Editing a nanobody against an acyl carrier protein

The target is an acyl carrier protein from Actinomycetota, or possibly one domain of it. The site is a mostly helical surface that mixes aliphatic, aromatic and polar side chains. All structures and binding effects here come from computation, and none has been measured at the bench.

Target sequence: MATQHSPADDIVYDLVSVQYHALQGAENNDKYREDAHDHAEVREFFEEVAKQDAWRAQRCHELLANLTGGGKGLG

Starting nanobody (VHH): QVKLEESGGGLVQAGRSLRLSCAASEHLYNVLGLGWFRQAPGKERESVAVIISIGGPTSYADSVKGRFTISRDNAKKTLYLQMNSLKPEDTAVYYCAAFYDDEYGTISWGQGTQVTVSS

Structure prediction before any mutation:
């Protein structure tokens, strides 16, 4: 039993994976913006990427909180 | 892959506390997150708490928020679930899980530990 996946378990995995990668991107972004310190347009893009990562991480957090007891949180 | 072993379950009166532990066989590399799940008799397994490997954000089921706390000790390779103010509806087999960063979406499960909360 403990080794079997269910669709509900897989959805939790998928949200964990998306949240992890968003947080990793946010952590890496400090380096990316510093690397682009002399390239304003590229630095501005990395600032936008950081905002998108933050939003994605927050949405995953909210969705994970809503999954118990029946997976109600996809809205 | 990490091998996981739960401990700390048992019979406890409602209102009391238990702490579950999950020992990992090796340091947790390439693991996206860790979690506790539970399965009550006749019900599907459900997630209880999750902690993300980067930064450590935690998420909880509504039914346990404010009562349960997930935490980890990397030096001891151990995941914890502190369960306070236990209720009969918390009765279940509790499983720890590790979410591997691989192409298959691998979840590694422990064997489970029984928690029984009497009224």
């Amino acid at each position: 039993m403990a080794t079997q996946h269910s669709p509900a378990d897989d959805i939790v995995y998928d949200l964990v994976s998306v949240q992890y990668h968003a947080l990793q991107g946010a952590e890496n972004n400090d380096k990316y913006r510093e690397d682009a310190h002399d390239h304003a347009e590229v630095r501005e893009f990395f600032e936008e990427v950081a905002k998108q990562d933050a939003w994605r991480a927050q949405r995953c957090h909210e969705l994970l909180a809503n999954l118990t007891g029946g997976g109600k949180g996809l809205g | 892959q990490v091998k996981l072993e739960e401990s700390g379950g048992g019979l406890v009166q409602a209102g009391r506390s238990l702490r579950l532990s999950c020992a990992a066989s090796e340091h947790l590399y390439n693991v996206l997150g860790l979690g506790w799940f539970r399965q009550a008799p006749g019900k599907e397994r459900e997630s209880v708490a999750v902690i993300i490997s980067i930064g450590g954000p935690t998420s909880y089921a509504d039914s346990v928020k404010g009562r349960f706390t997930i935490s980890r000790d990397n030096a001891k390779k151990t995941l914890y679930l502190q369960m306070n103010s236990l209720k009969p509806e918390d009765t279940a087999v509790y499983y720890c899980a590790a979410f591997y960063d691989d192409e298959y979406g691998t979840i590694s499960w422990g064997q489970g530990t029984q928690v029984t909360v009497s009224s």

Numbering runs sequentially along each chain, not by an antibody scheme. Each variant is built on and compared with the template, meaning the best design so far.

The first edit is S59->R in CDR2, where the serine hydrogen bonds to the target's H61. The variant is expected to be a weaker binder. It cannot be placed reliably on the target, perhaps because arginine is too long for this spot.

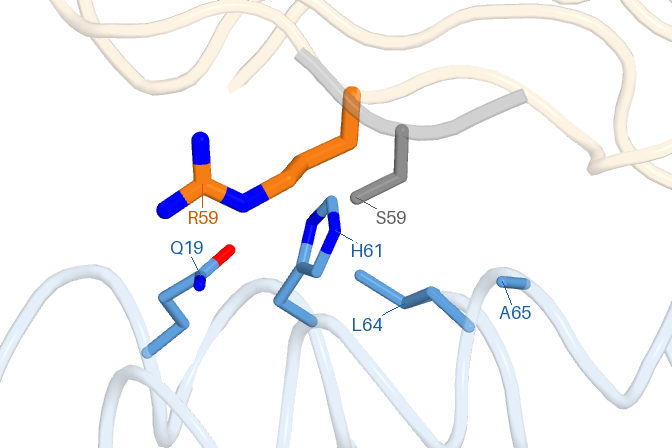
S59->R near target Q19, H61, L64 and A65, with the old side chain gray, the new one orange and target residues blue. Dashes in these pictures mark polar contacts in a single prediction; only those that persist from model to model count as bonds in the text.

Next, S53->Y in CDR2 is paired with D101->I in CDR3. S53 rests against the target's Y20, while D101 only grazes its Y13 and H21. Predicted affinity is lower. No dependable pose emerges, and either the added ring or the lost charge could be responsible.

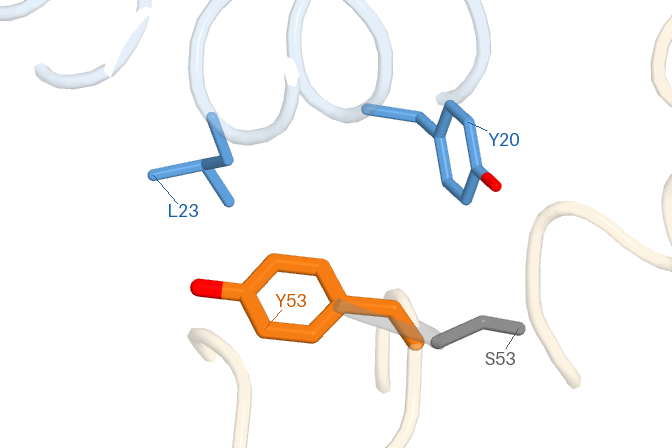
S53->Y beside target Y20 and L23, with the variant overlaid on the earlier design's pose.

F99->V and Y100->R change neighbors in CDR3. F99 lies against the target's V12, Y13 and V16, and Y100 hydrogen bonds to Y13 through its backbone. The pair is predicted to impair binding. The binding mode becomes uncertain. Valine may cover too little of that hydrophobic patch, though the arginine could also contribute.

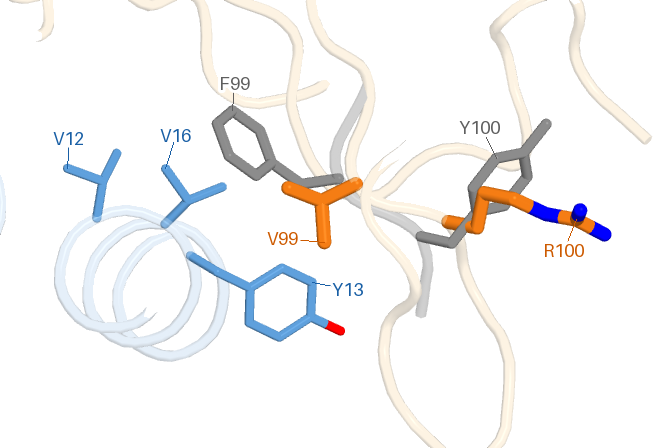
F99->V and Y100->R by target V12, Y13 and V16, superimposed on the earlier design's pose.

S59->N puts an amide in place of the hydroxyl that bonds to the target's H61. Computed binding goes up sharply, and this becomes the template. N59 hydrogen bonds to both Q19 and H61 of the target and touches L64. The binder's S47, V50 and I54 also gain contact with target V12, V16 and E27 respectively, while its A61 leaves target T68. An amide can both donate and accept hydrogen bonds, and bridging two helices this way probably seats the nanobody better.

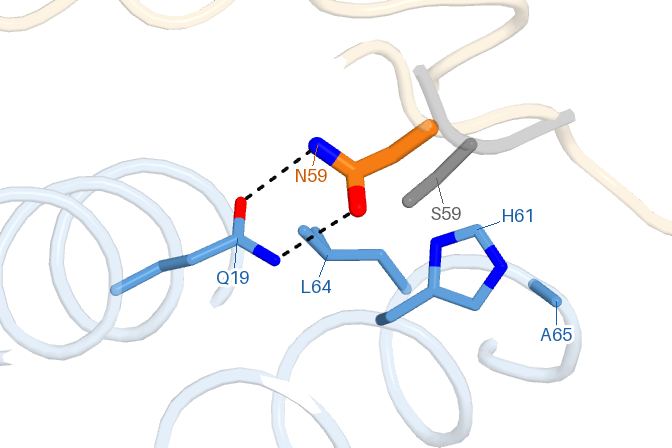
S59->N among target Q19, H61, L64 and A65.

T58->V in CDR2 is combined with F99->V. T58 has only a marginal contact with the target's H61, whereas F99 covers its V12, Y13 and V16. This variant is expected to be a much weaker binder. It has no convincing pose. Both variants with V99 lose ground, which casts suspicion on the smaller side chain, but neither tests it alone.

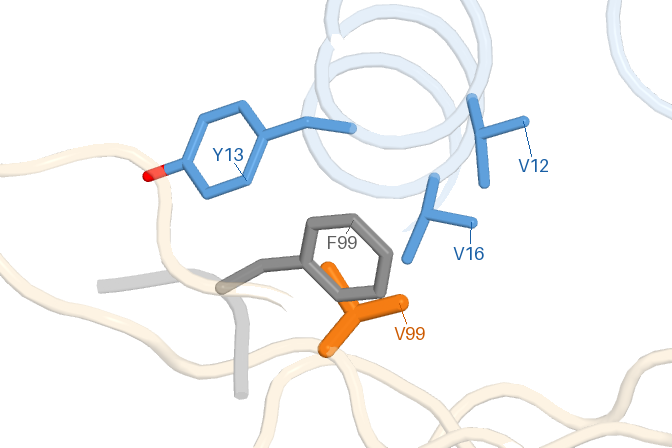
F99->V facing target V12, Y13 and V16.

S53->V replaces the serine beside the target's Y20. The edit is predicted to be advantageous and joins the template. Valine touches the same tyrosine. A small nonpolar group may suit the ring, although the contacts show no new partner to explain the gain.

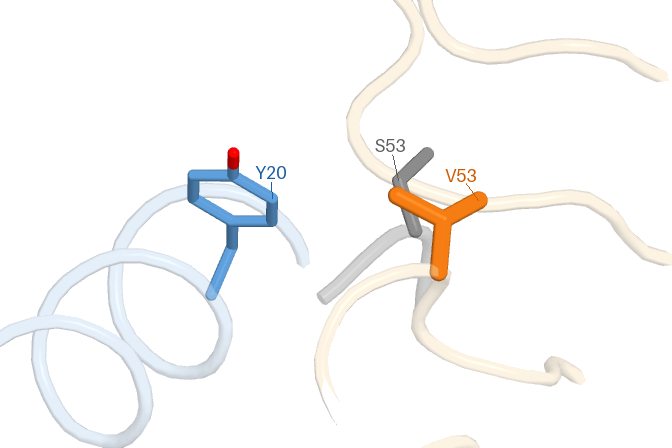
S53->V next to target Y20.

I52->W changes a CDR2 residue nestled among the target's V16, Q19, Y20 and L23. Predicted affinity is far lower. The model finds no trustworthy arrangement for the complex. Isoleucine probably fills this space already, leaving no room for an indole.

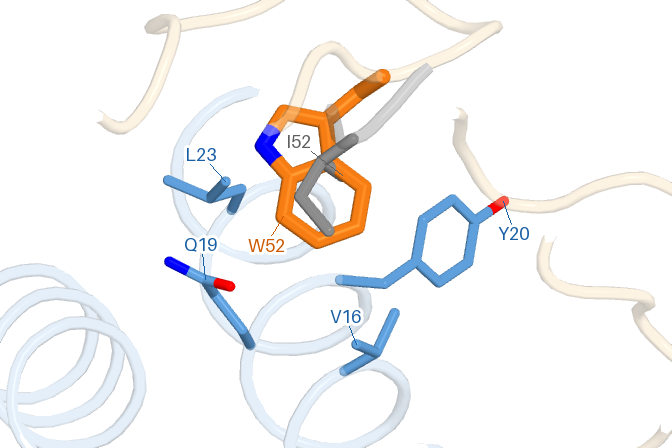
I52->W amid target V16, Q19, Y20 and L23.

N59->Y comes with G105->M in CDR3. N59 links the target's Q19 and H61 and touches L64, while G105 just skims its H5 and Y13. Together they are predicted to be severely damaging. The pose is unresolved. Replacing the bridging amide with a large ring is a plausible cause, but the methionine's share is unknown.

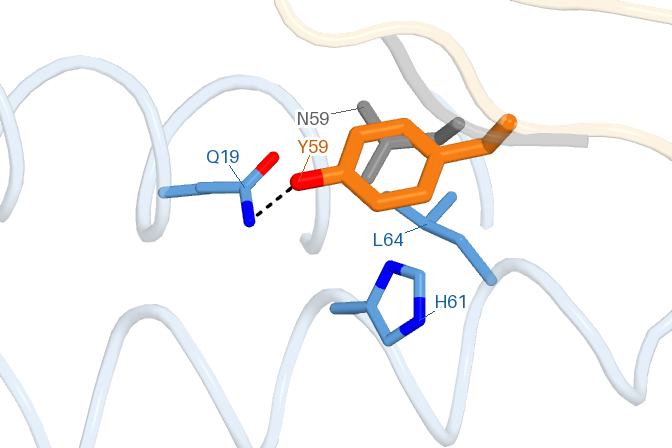
N59->Y with target Q19, H61 and L64.

N59->Q lengthens the side chain bonded to the target's Q19 and H61 by one methylene. Computed binding goes down steeply. Q59 still bonds to H61 and lies against it and L64, but the bond to Q19 is gone. The binder's V50 loses target V16, and its framework residue D62 gives up a backbone hydrogen bond and side contact with target A65. New contacts from binder S47 and D62 to target T68 and G69 evidently do not compensate. The amide seems to need asparagine's exact reach.

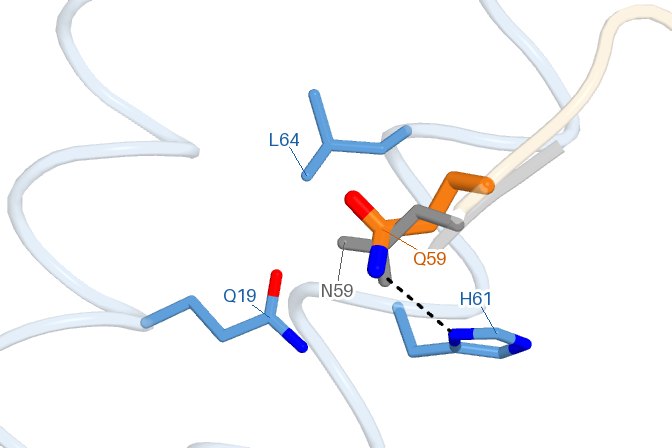
N59->Q alongside target Q19, H61 and L64.

Now P57->F in CDR2 is tried with Y100->M. The proline touches the target's L23, and Y100 makes its backbone bond to target Y13. The combination is predicted to improve binding, so both edits enter the template. F57 spreads across the target's Q19, L23 and H61, and M100 keeps the backbone bond, while binder I54 loses target E27. The ring's wider coverage is an attractive explanation, but neither edit is isolated.

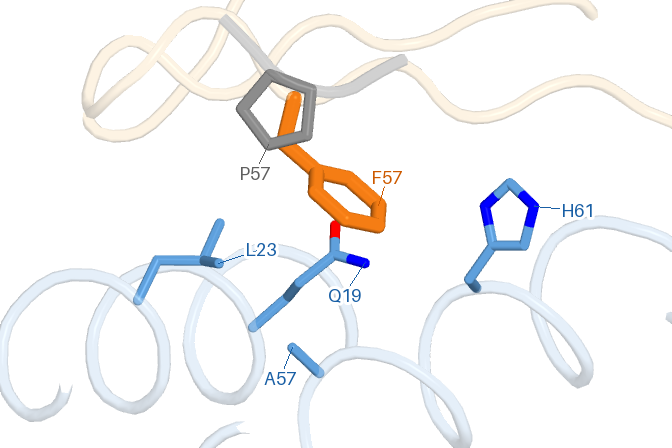
P57->F near target Q19, L23, A57 and H61.

M100->V and G105->F both concern the target's Y13, which M100 bonds through its backbone and G105 hardly reaches. Predicted affinity is about the same, and the template stays. V100 preserves the bond, as one would expect of a main-chain interaction. F105 now leans on Y13, with no net benefit from the pair.

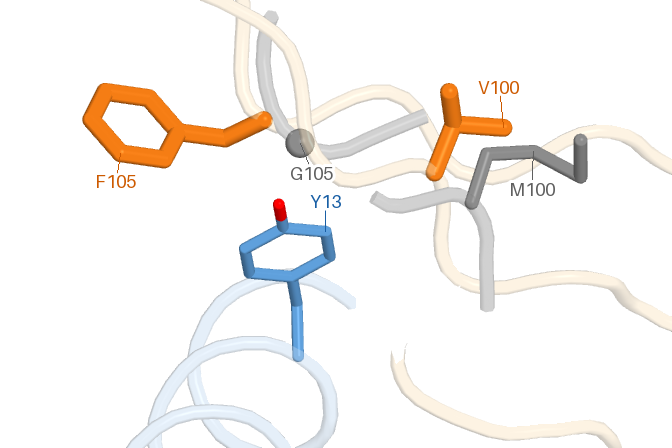
M100->V and G105->F around target Y13.

N59->S restores the original serine, together with T106->I in CDR3. N59 contacts the target's Q19, H61 and L64, and T106 only brushes its Y13. The variant is predicted to impair binding greatly. No reliable pose is found. That fits the earlier advantage of asparagine over serine, though I106 may add to the loss.

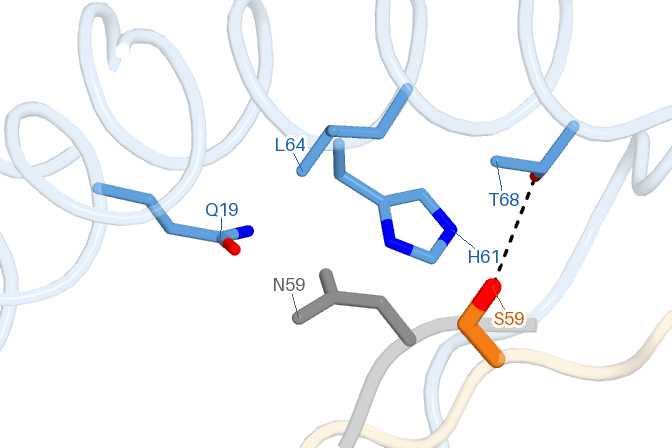
N59->S near target Q19, H61, L64 and T68.

F99->W enlarges the ring covering the target's V12, Y13 and V16. Computed binding goes down by a wide margin. Tryptophan touches the same residues, so the contacts alone do not explain the drop. Taken with the valine variants, it suggests that this patch prefers the size and shape of phenylalanine.

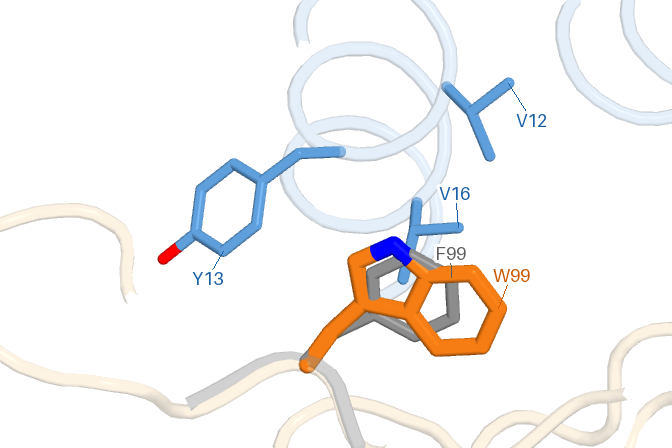
F99->W against target V12, Y13 and V16.

N59->G removes the side chain that engages the target's Q19, H61 and L64. The edit is predicted to be very damaging. Glycine makes no lasting contact, and the binder's S47, V50 and F57 lose target V12, V16 and H61 respectively. The asparagine apparently helps hold the surrounding interface in place.

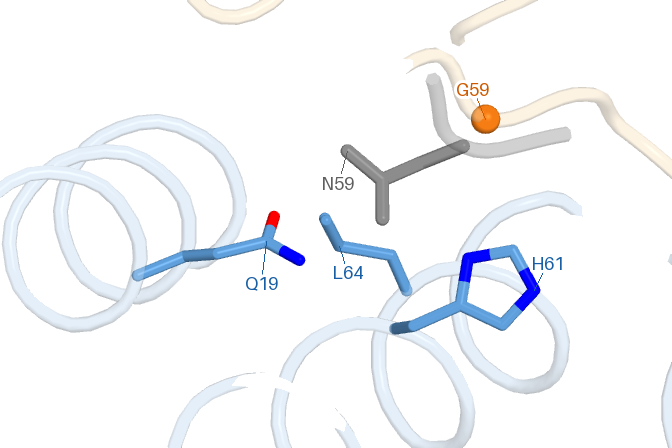
N59->G opposite target Q19, H61 and L64.

G105->Y adds a ring where glycine scarcely meets the target's Y13. It is predicted to be tolerated, with no clear gain, and is not carried forward. Y105 settles against Y13, much as phenylalanine does. That target ring is already contacted by the binder's L32, F99 and I107, so further coverage may add little.

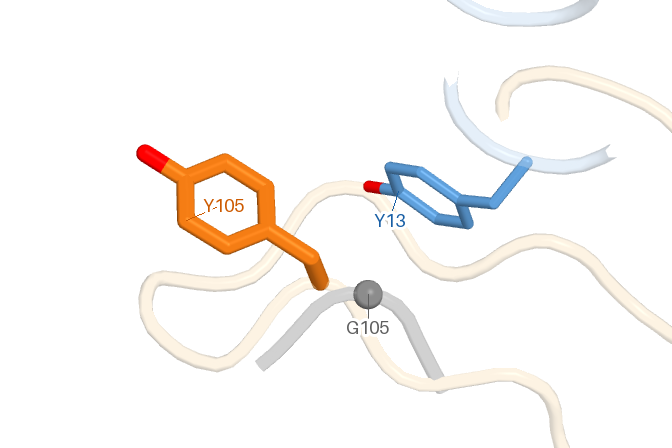
G105->Y beside target Y13.

V53->S returns the residue against the target's Y20 to serine. Computed binding is essentially unchanged, and the template keeps valine. Serine still touches Y20, while the binder's framework residues R45 and Y95 pick up contacts with target A2. Valine's earlier advantage therefore looks uncertain, or dependent on the surrounding sequence.

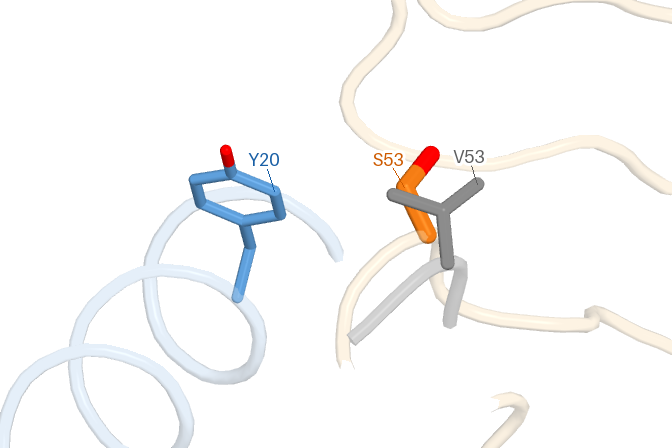
V53->S adjacent to target Y20.

The best design overall carries S53->V, P57->F, S59->N and Y100->M. It is expected to be a much stronger binder than the starting nanobody, although confidence in its modelled interface is only moderate.

Final sequence: QVKLEESGGGLVQAGRSLRLSCAASEHLYNVLGLGWFRQAPGKERESVAVIIVIGGFTNYADSVKGRFTISRDNAKKTLYLQMNSLKPEDTAVYYCAAFMDDEYGTISWGQGTQVTVSS

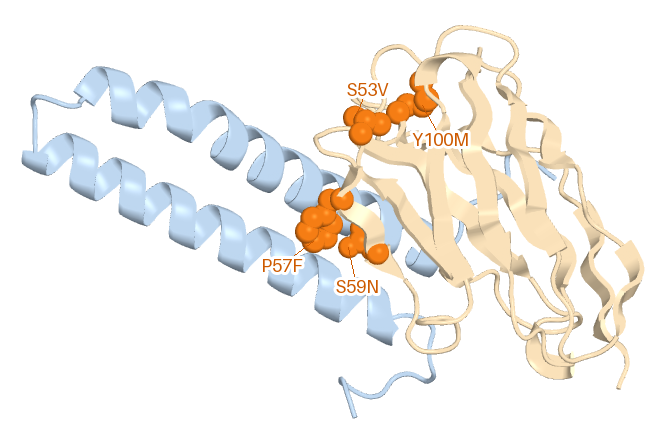
The whole final complex, with the target pale blue, the binder pale orange and side chains that differ from the start as orange spheres.

For this target, the predictions favor well-fitted hydrophobic side chains along the helix bearing V12, Y13, V16, Y20 and L23, with a precise polar link beside them. The clearest preference is asparagine at binder position 59, bridging target Q19 and H61. Every variant with a shorter, longer or bulkier residue there has lower predicted affinity. Phenylalanine at binder 99 and isoleucine at 52 suit the hydrophobic stretch, and tryptophan is best avoided at both. Valine at 99 is also suspect.

Phenylalanine at binder 57 is favored, with the caveat that it is tested only alongside methionine at 100. Position 53 accepts a small residue, either valine or serine. Position 100 contributes through its backbone and accommodates several side chains, and an aromatic at 105 adds contact without predicted benefit. The binder's L32 and I54 around target Y20, and its R45 salt bridge to target D9, persist in the final model but are never varied, so their importance remains untested.